# Editing a minibinder against RlpA

The target is the probable endolytic peptidoglycan transglycosylase RlpA from unclassified Bacteroidota.

Target sequence: MHAQESVVDSVWKPVYCDTGYASFYANKFEGRRTANGERYRKKYFTAAHKTLPFGTFLKVTNPKNYKWVIVRVNDRGPHHKKRIIDLSFKAAKHLGIMRSSGIAKVYIEEVPKISPQQKE

Starting binder, 93 residues: MSKLEKRVRELLKPFVKFTEGQIDGIEDSDKEDIKMQGEVLKQAQEVYKSMLEFFKEKKIKLTEEEKELLEKIKKNLKEWEKLYKKRKKELKQ

Co-folded model of the target and the binder:
């Protein structure tokens, strides 16, 4: 998706979506280096994803309670086939996953990327 | 309403919550956290500007609730930036 859609020069493109299981980082990971070189901090809204570029914002929705958060991808994983995303502690807390067993089905969708300077 | 328009409108509430969460965490940040916070703040400001341009260019009429959410995002980004600069100065970065 390089030149984007030439029709609009892709200010807001169709976006990645997925459904699958989420878990969250154990407390022992606080301060450890993530795959993008940052340190994991339980107090921020971050996530691990298998393939999405680092810096990607995702909207994550828990369909059981209709809660949602935005997270930023800064790590790789999960390495388990059933899980699609590992959430920071703060993200999991706000989604209500902590209270529901620590693993929950979620919907994820990419926050669209925007390139406004090509429009006019 | 297009699918894209609906998605952008539906990001408003989550973005309010995201910015509030960043504000809540900033007072206790160390030097590395603050460096990361600077990058995340910049990215969040760009998303906000792009939302405004999208609504303007598509001539989208926002509901009163949506206008209030946008104003809250604007206020949160300003507060986040203020707190970020204050904390960065305290850490002598």
């Amino acid at each position: 998706m390089h030149a984007q859609e030439s029709v609009v020069d892709s200010v807001w493109k169709p976006v990645y979506c997925d459904t699958g299981y989420a878990s969250f980082y154990a407390n022992k990971f606080e301060g450890r280096r993530t795959a993008n070189g940052e340190r994991y901090r339980k107090k921020y809204f971050t996530a691990a994803h298998k393939t999405l570029p680092f810096g990607t914002f995702l909207k994550v929705t828990n369909p059981k309670n209709y809660k949602w958060v935005i997270v930023r991808v800064n790590d790789r994983g999960p390495h388990h086939k059933k899980r699609i995303i590992d959430l920071s502690f703060k993200a999991a807390k706000h989604l209500g996953i902590m209270r529901s067993s620590g693993i929950a089905k979620v919907y994820i969708e990419e926050v669209p990327k925007i390139s406004p300077q090509q429009k006019e | 309403m297009s699918k894209l328009e609906k998605r952008v409108r539906e990001l408003l509430k989550p973005f309010v919550k995201f910015t509030e969460g960043q504000i809540d965490g900033i007072e206790d940040s160390d030097k590395e956290d603050i460096k990361m916070q600077g990058e995340v703040l910049k990215q969040a400001q760009e998303v906000y500007k792009s939302m405004l341009e999208f609504f303007k260019e598509k001539k989208i009429k926002l509901t009163e609730e949506e206008k209030e959410l946008l104003e809250k995002i604007k206020k949160n980004l300003k507060e986040w930036e203020k707190l970020y600069k204050k904390r960065k100065k305290e850490l002598k970065q």

All structures and binding effects here are computed, and only experiments could confirm them.

## The first helix and the loop

Q: In round 1, what happens to binding in the Gly25Ala and Val47Glu variant?

A: It likely goes down, and no reliable pose emerges. In the parent sequence, Gly25 in helix 1 makes a backbone hydrogen bond to target Lys43, and Val47 in helix 2 rests on target Phe57. Added bulk at 25 or a charge against that ring could be responsible.

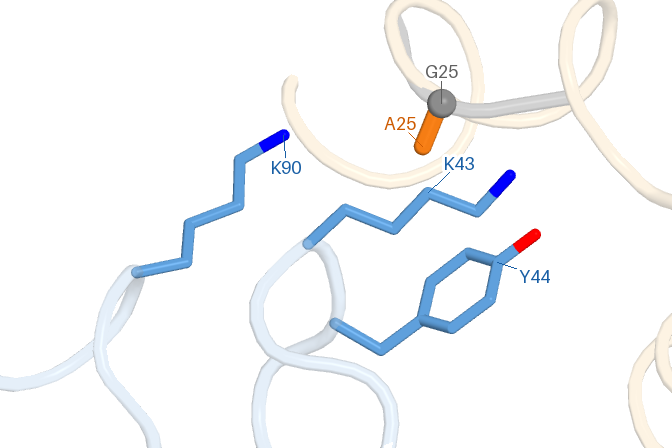
Gly25Ala laid onto the parent's pose near target Lys43, Tyr44 and Lys90, with the old side chain gray, the new orange and target residues blue. Throughout, dashed lines are the polar contacts of just the one model drawn; the text counts only contacts that most of the models share.

Q: What's the likely effect of Glu10Gly in round 2?

A: Likely a large gain in binding. Glu10 only grazes target Lys59, whereas Gly10 forms a backbone hydrogen bond with it. Losing the side chain may let helix 1 settle closer. Binder Gln43 and Ser50 also gain hydrogen bonds, to target Gly55 and Trp12 respectively. This becomes the parent sequence.

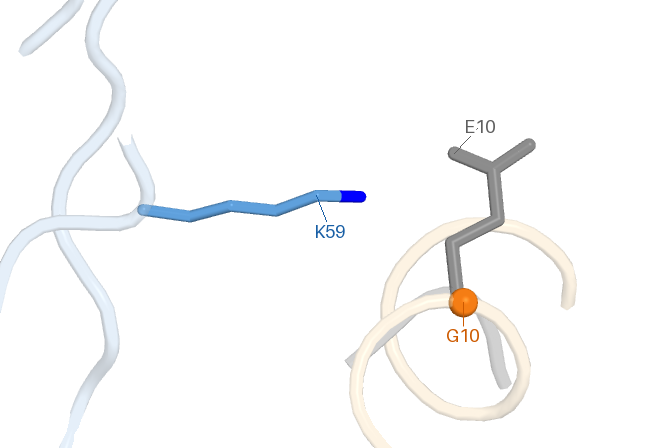
Glu10Gly beside target Lys59.

Q: Is binding enhanced by Pro14Tyr in round 3?

A: No, it is predicted to be greatly diminished. Pro14, in helix 1, nestles against target Lys59, Trp68 and Ile70, while the tyrosine variant has no dependable pose. The larger ring may not fit there.

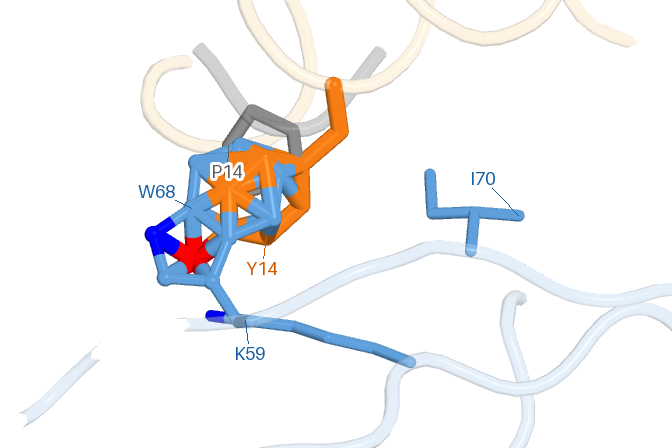
Pro14Tyr with target Lys59, Trp68 and Ile70.

Q: In round 4, what happens to binding with Asp28Leu and Glu32Asp?

A: It likely goes down. Loop residue Asp28 brushes target Lys43, but leucine finds no lasting contact. Asp32, in helix 2, keeps the salt bridges to target Arg33 and Arg39. Elsewhere, the binder loses hydrogen bonds to target Lys90 and Gly55 and some packing on Trp68. Neither edit can be blamed individually.

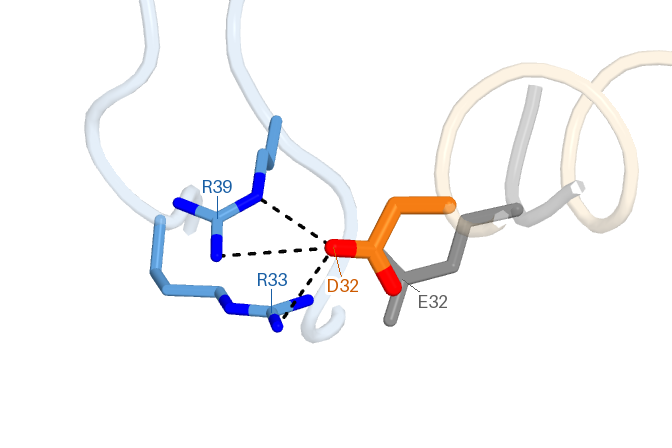
Glu32Asp with target Arg33 and Arg39.

## Around the target's Phe57 and Ile70

Q: What's the likely effect of Gln43Glu in round 5?

A: Likely a large gain in binding. Gln43, in helix 2, lies on target Phe57 and hydrogen-bonds to the Gly55 backbone. Glutamate keeps the packing and trades the hydrogen bond for a salt bridge with target Arg72. That pairing seems to outweigh the loss of some packing on target Trp12 and a salt bridge to Lys90. The edit joins the parent sequence.

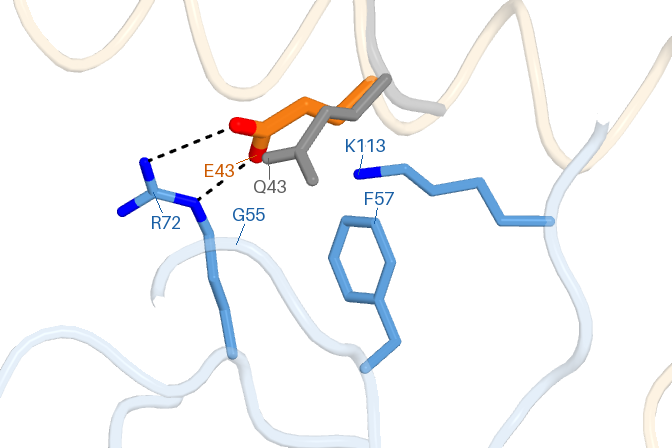
Gln43Glu among target Gly55, Phe57, Arg72 and Lys113.

Q: Does Pro14Phe enhance binding in round 6?

A: No, predicted binding is sharply diminished. Proline's fit against target Lys59, Trp68 and Ile70 gives way to an uncertain pose. Phenylalanine lacks tyrosine's hydroxyl, so that group alone is unlikely to explain round 3.

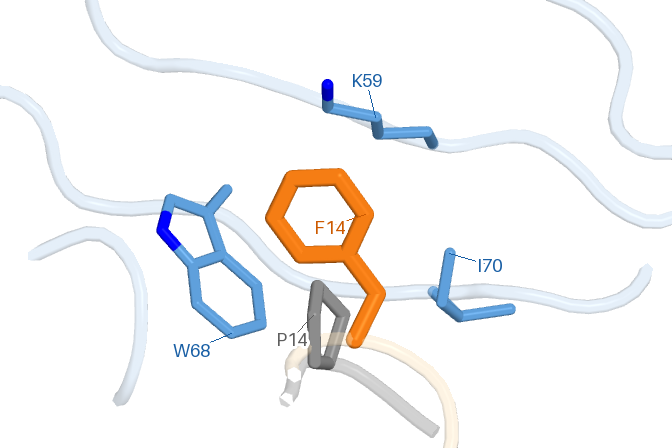
Pro14Phe with target Lys59, Trp68 and Ile70.

Q: What happens to binding in round 7, with Pro14Gln?

A: It likely goes far down, again without a trustworthy pose. A flexible polar chain serves no better than an aromatic ring. Together, these edits suggest that this patch needs proline's compact shape or its effect on the helix backbone.

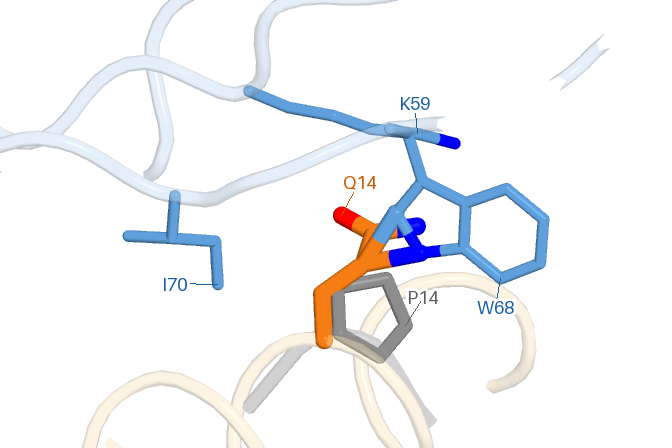
Pro14Gln with target Lys59, Trp68 and Ile70.

## Near the target's Tyr44 and Phe45

Q: What's the likely effect of Gln22Glu in round 8?

A: Likely a large loss in binding. Both side chains only skim target Tyr44 and Phe45 from helix 1. Some packing appears elsewhere, but binder Glu43 loses its salt bridge to target Arg72. That may matter, though the local contacts don't explain the drop.

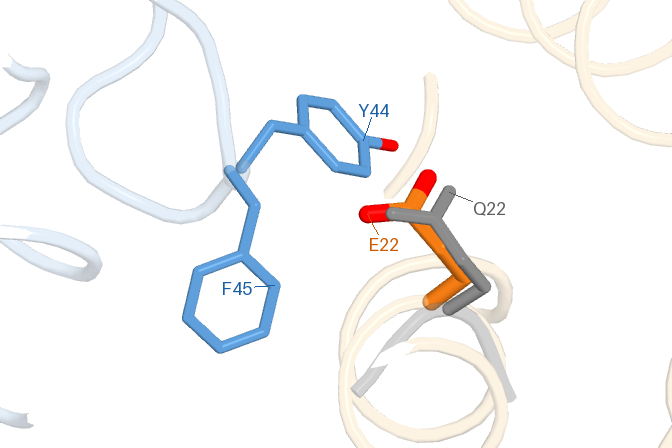
Gln22Glu beside target Tyr44 and Phe45.

Q: Is binding enhanced by Gln22Lys in round 9?

A: No, it is expected to be much diminished. Lysine keeps just the faint contact with target Tyr44, and binder Gly25 loses its hydrogen bond to target Lys43. Since either charge fares badly, this spot may prefer a neutral residue.

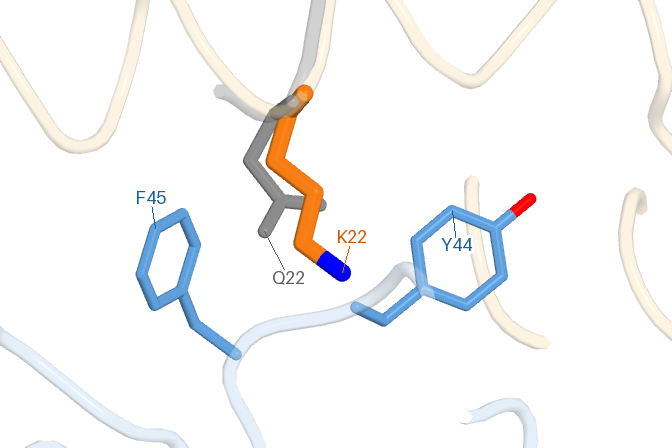
Gln22Lys beside target Tyr44 and Phe45.

## Packing along the helices

Q: In round 10, what happens to binding in the Val40Asn variant?

A: It likely falls steeply. Val40, in helix 2, sits against target Phe57 and Arg72, and with asparagine the pose becomes unreliable. A polar amide is probably a poor substitute for this nonpolar contact.

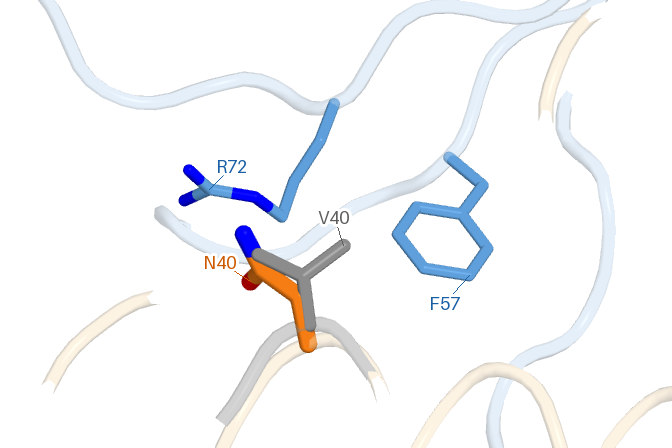
Val40Asn with target Phe57 and Arg72.

Q: What's the likely effect of Lys17Leu in round 11?

A: Likely a gain in binding. From helix 1, lysine leans on target Trp68 and His94. Leucine keeps His94 and exchanges Trp68 for Phe45. An uncharged, hydrophobic side chain plausibly suits these rings better. The parent sequence takes on Leu17.

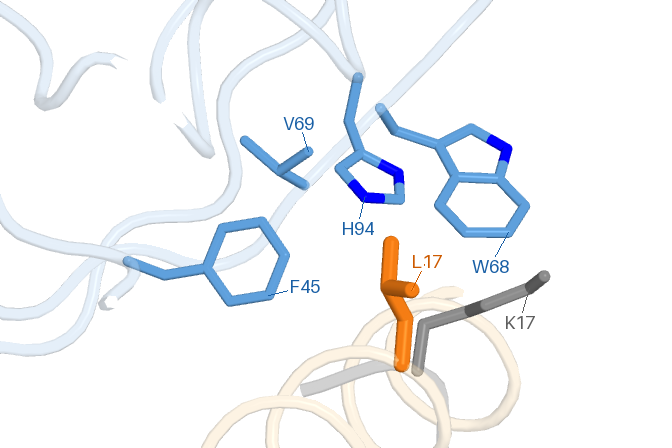
Lys17Leu among target Phe45, Trp68, Val69 and His94.

Q: Do Leu11Ser and Arg87Ile together enhance binding in round 12?

A: Yes, it is predicted to be enhanced. In helix 1, the smaller Ser11 keeps leucine's contact with target Val111 but leaves Lys59. Position 87, in helix 3, has no stable target contact before or after. Binder Arg7 gains hydrogen bonds to the backbone of target Val15 and Tyr16, while some contacts with Tyr44 disappear. Credit cannot be divided, and both edits enter the parent sequence.

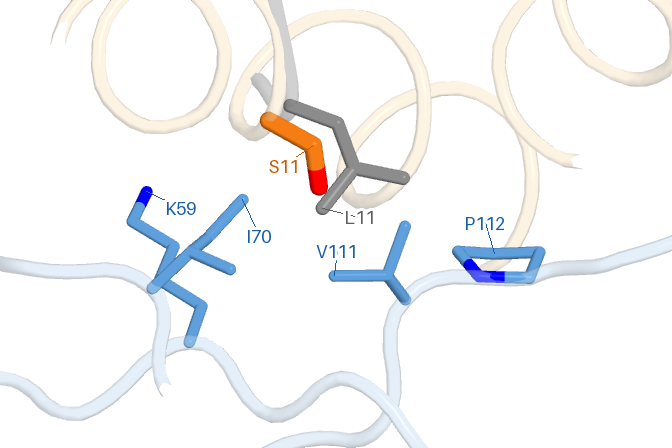
Leu11Ser near target Lys59, Ile70, Val111 and Pro112.

## Facing the target's arginines

Q: What happens to binding with Asp33Asn in round 13?

A: It likely goes far down. Asp33, in helix 2, forms a salt bridge with target Arg41, and the asparagine variant has no convincing pose. The side chains are nearly the same shape, which points to the charge as what matters.

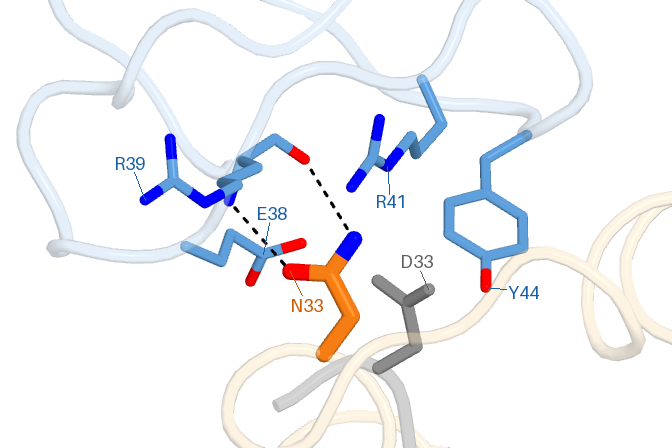
Asp33Asn near target Glu38, Arg39, Arg41 and Tyr44.

Q: What's the likely effect of Val40Asp in round 14?

A: Likely a large loss in binding. Valine now packs against target Arg72, so an acid might seem attractive, yet no dependable pose results. As with asparagine, the inference is that this position needs a nonpolar surface.

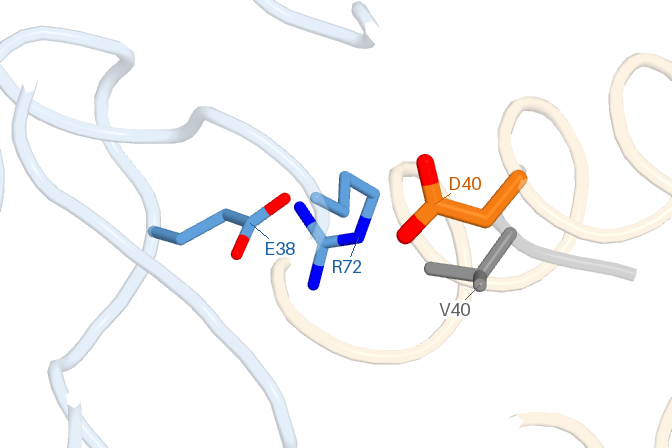
Val40Asp with target Glu38 and Arg72.

Q: Is binding enhanced by Val8Ile with Glu32Asp in round 15?

A: No, the prediction is essentially unaltered. Ile8, in helix 1, keeps valine's contact with target Pro112 and also reaches Ile114. Asp32 preserves the salt bridges to target Arg33 and Arg39 and packs against the latter. These conservative edits seem tolerated together, but neither is kept.

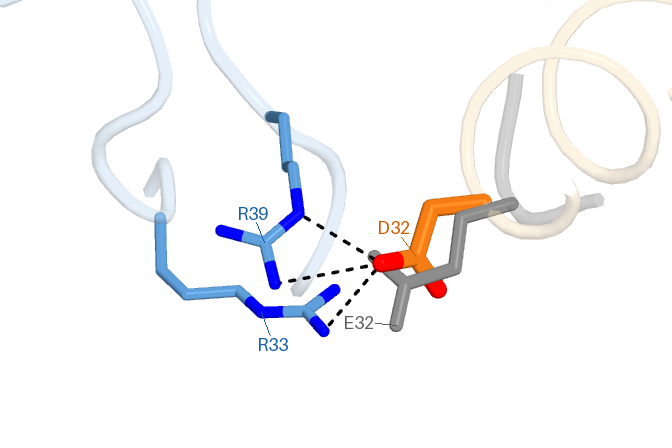
Glu32Asp with target Arg33 and Arg39.

## The second helix and the target's end segments

Q: In round 16, what happens to binding in the Glu53Leu variant?

A: It likely stays put. Glu53, in helix 2, touches target Trp12 and Ile114, while leucine retains only Ile114. Binder Glu57 gains a hydrogen bond to target Ser10, so the changes may cancel. The parent sequence stands.

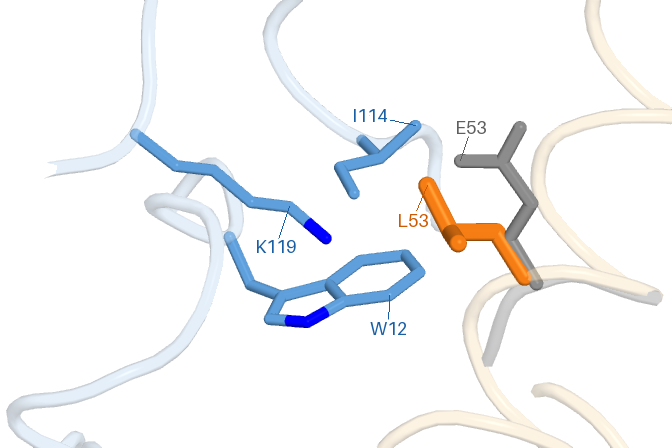
Glu53Leu near target Trp12, Ile114 and Lys119.

Q: What's the likely effect of Met36Phe in round 17?

A: Likely no real change. Methionine, in helix 2, lies against target Glu38 and Tyr44, and phenylalanine against Gly37 and Glu38. Binder Glu32 loses its salt bridge to target Arg39. Possibly in compensation, binder Phe15 reaches target Phe57, and binder Glu39 no longer crowds the like-charged target Glu38. Met36 stays.

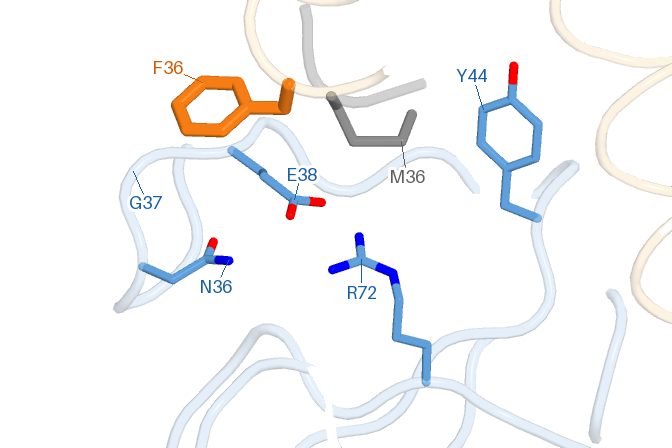
Met36Phe among target Asn36, Gly37, Glu38, Tyr44 and Arg72.

Q: Does Arg7Lys enhance binding in round 18?

A: No, modelled binding is essentially unaltered. Lysine, in helix 1, keeps the salt bridge to target Glu109 and the packing on Val15 and Pro112. It gives up arginine's hydrogen bonds to the Val15 and Tyr16 backbone, along with some other packing, which suggests those are dispensable. The parent sequence keeps Arg7.

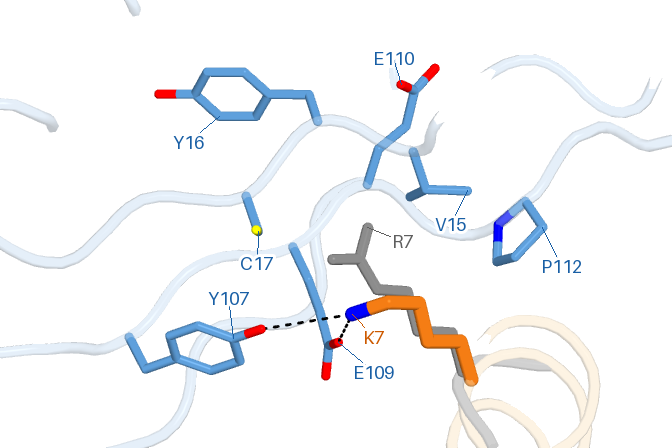
Arg7Lys near target Val15, Tyr16, Cys17, Glu109 and Pro112.

Q: What happens to binding with Glu43Ala in round 19?

A: It likely drops a long way. Alanine still touches target Phe57 but cannot pair with Arg72. The pose shifts, rearranging the contacts of binder Leu4 and Arg7 in the other helix. Alongside round 5, this suggests the salt bridge helps position the whole binder.

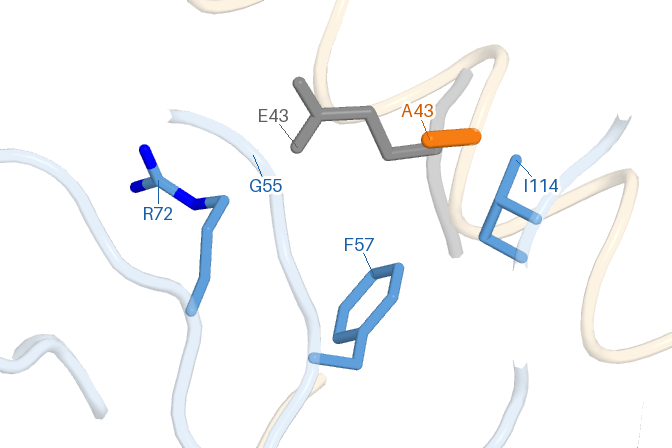
Glu43Ala among target Gly55, Phe57, Arg72 and Ile114.

## What the target wants

The best design comes from round 12 and carries Glu10Gly, Leu11Ser, Lys17Leu, Gln43Glu and Arg87Ile. It has a confidently modelled interface and is predicted to bind far better than the starting binder.

Final sequence: MSKLEKRVRGSLKPFVLFTEGQIDGIEDSDKEDIKMQGEVLKEAQEVYKSMLEFFKEKKIKLTEEEKELLEKIKKNLKEWEKLYKKIKKELKQ

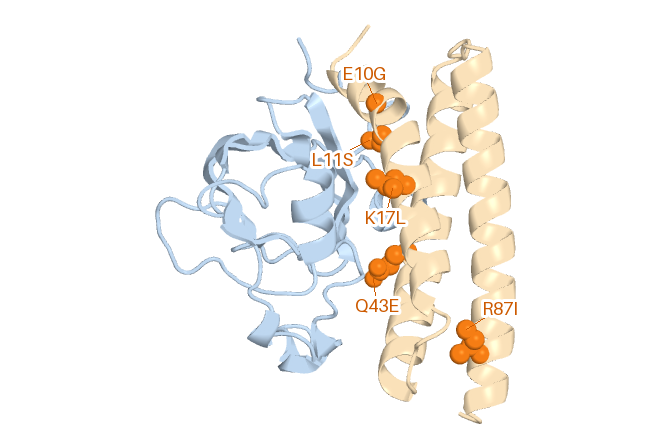
The final complex, with the target pale blue, the binder pale orange and side chains that differ from the start as orange spheres.

The predictions favor acidic side chains facing the target's arginines, above all binder Glu43 at Arg72 and Asp33 at Arg41. Either acid at binder position 32 reaches target Arg33 and Arg39, and either arginine or lysine at position 7 pairs with target Glu109.

They also favor close, nonpolar packing: binder Pro14 against target Lys59, Trp68 and Ile70, Leu17 against Phe45 and His94, and Val40 against Arg72. Glycine at position 10 is preferred to glutamate, apparently letting the backbone reach target Lys59. Binder Phe18, never edited, lies across target Phe45, Phe57, Ile70 and Arg72. Positions 36 and 53 tolerate the hydrophobic replacements tried, without benefit.

The predictions argue against larger residues at binder position 14, a charge of either sign at 22, polar residues at 40, and removing the negative charge at 33 or 43.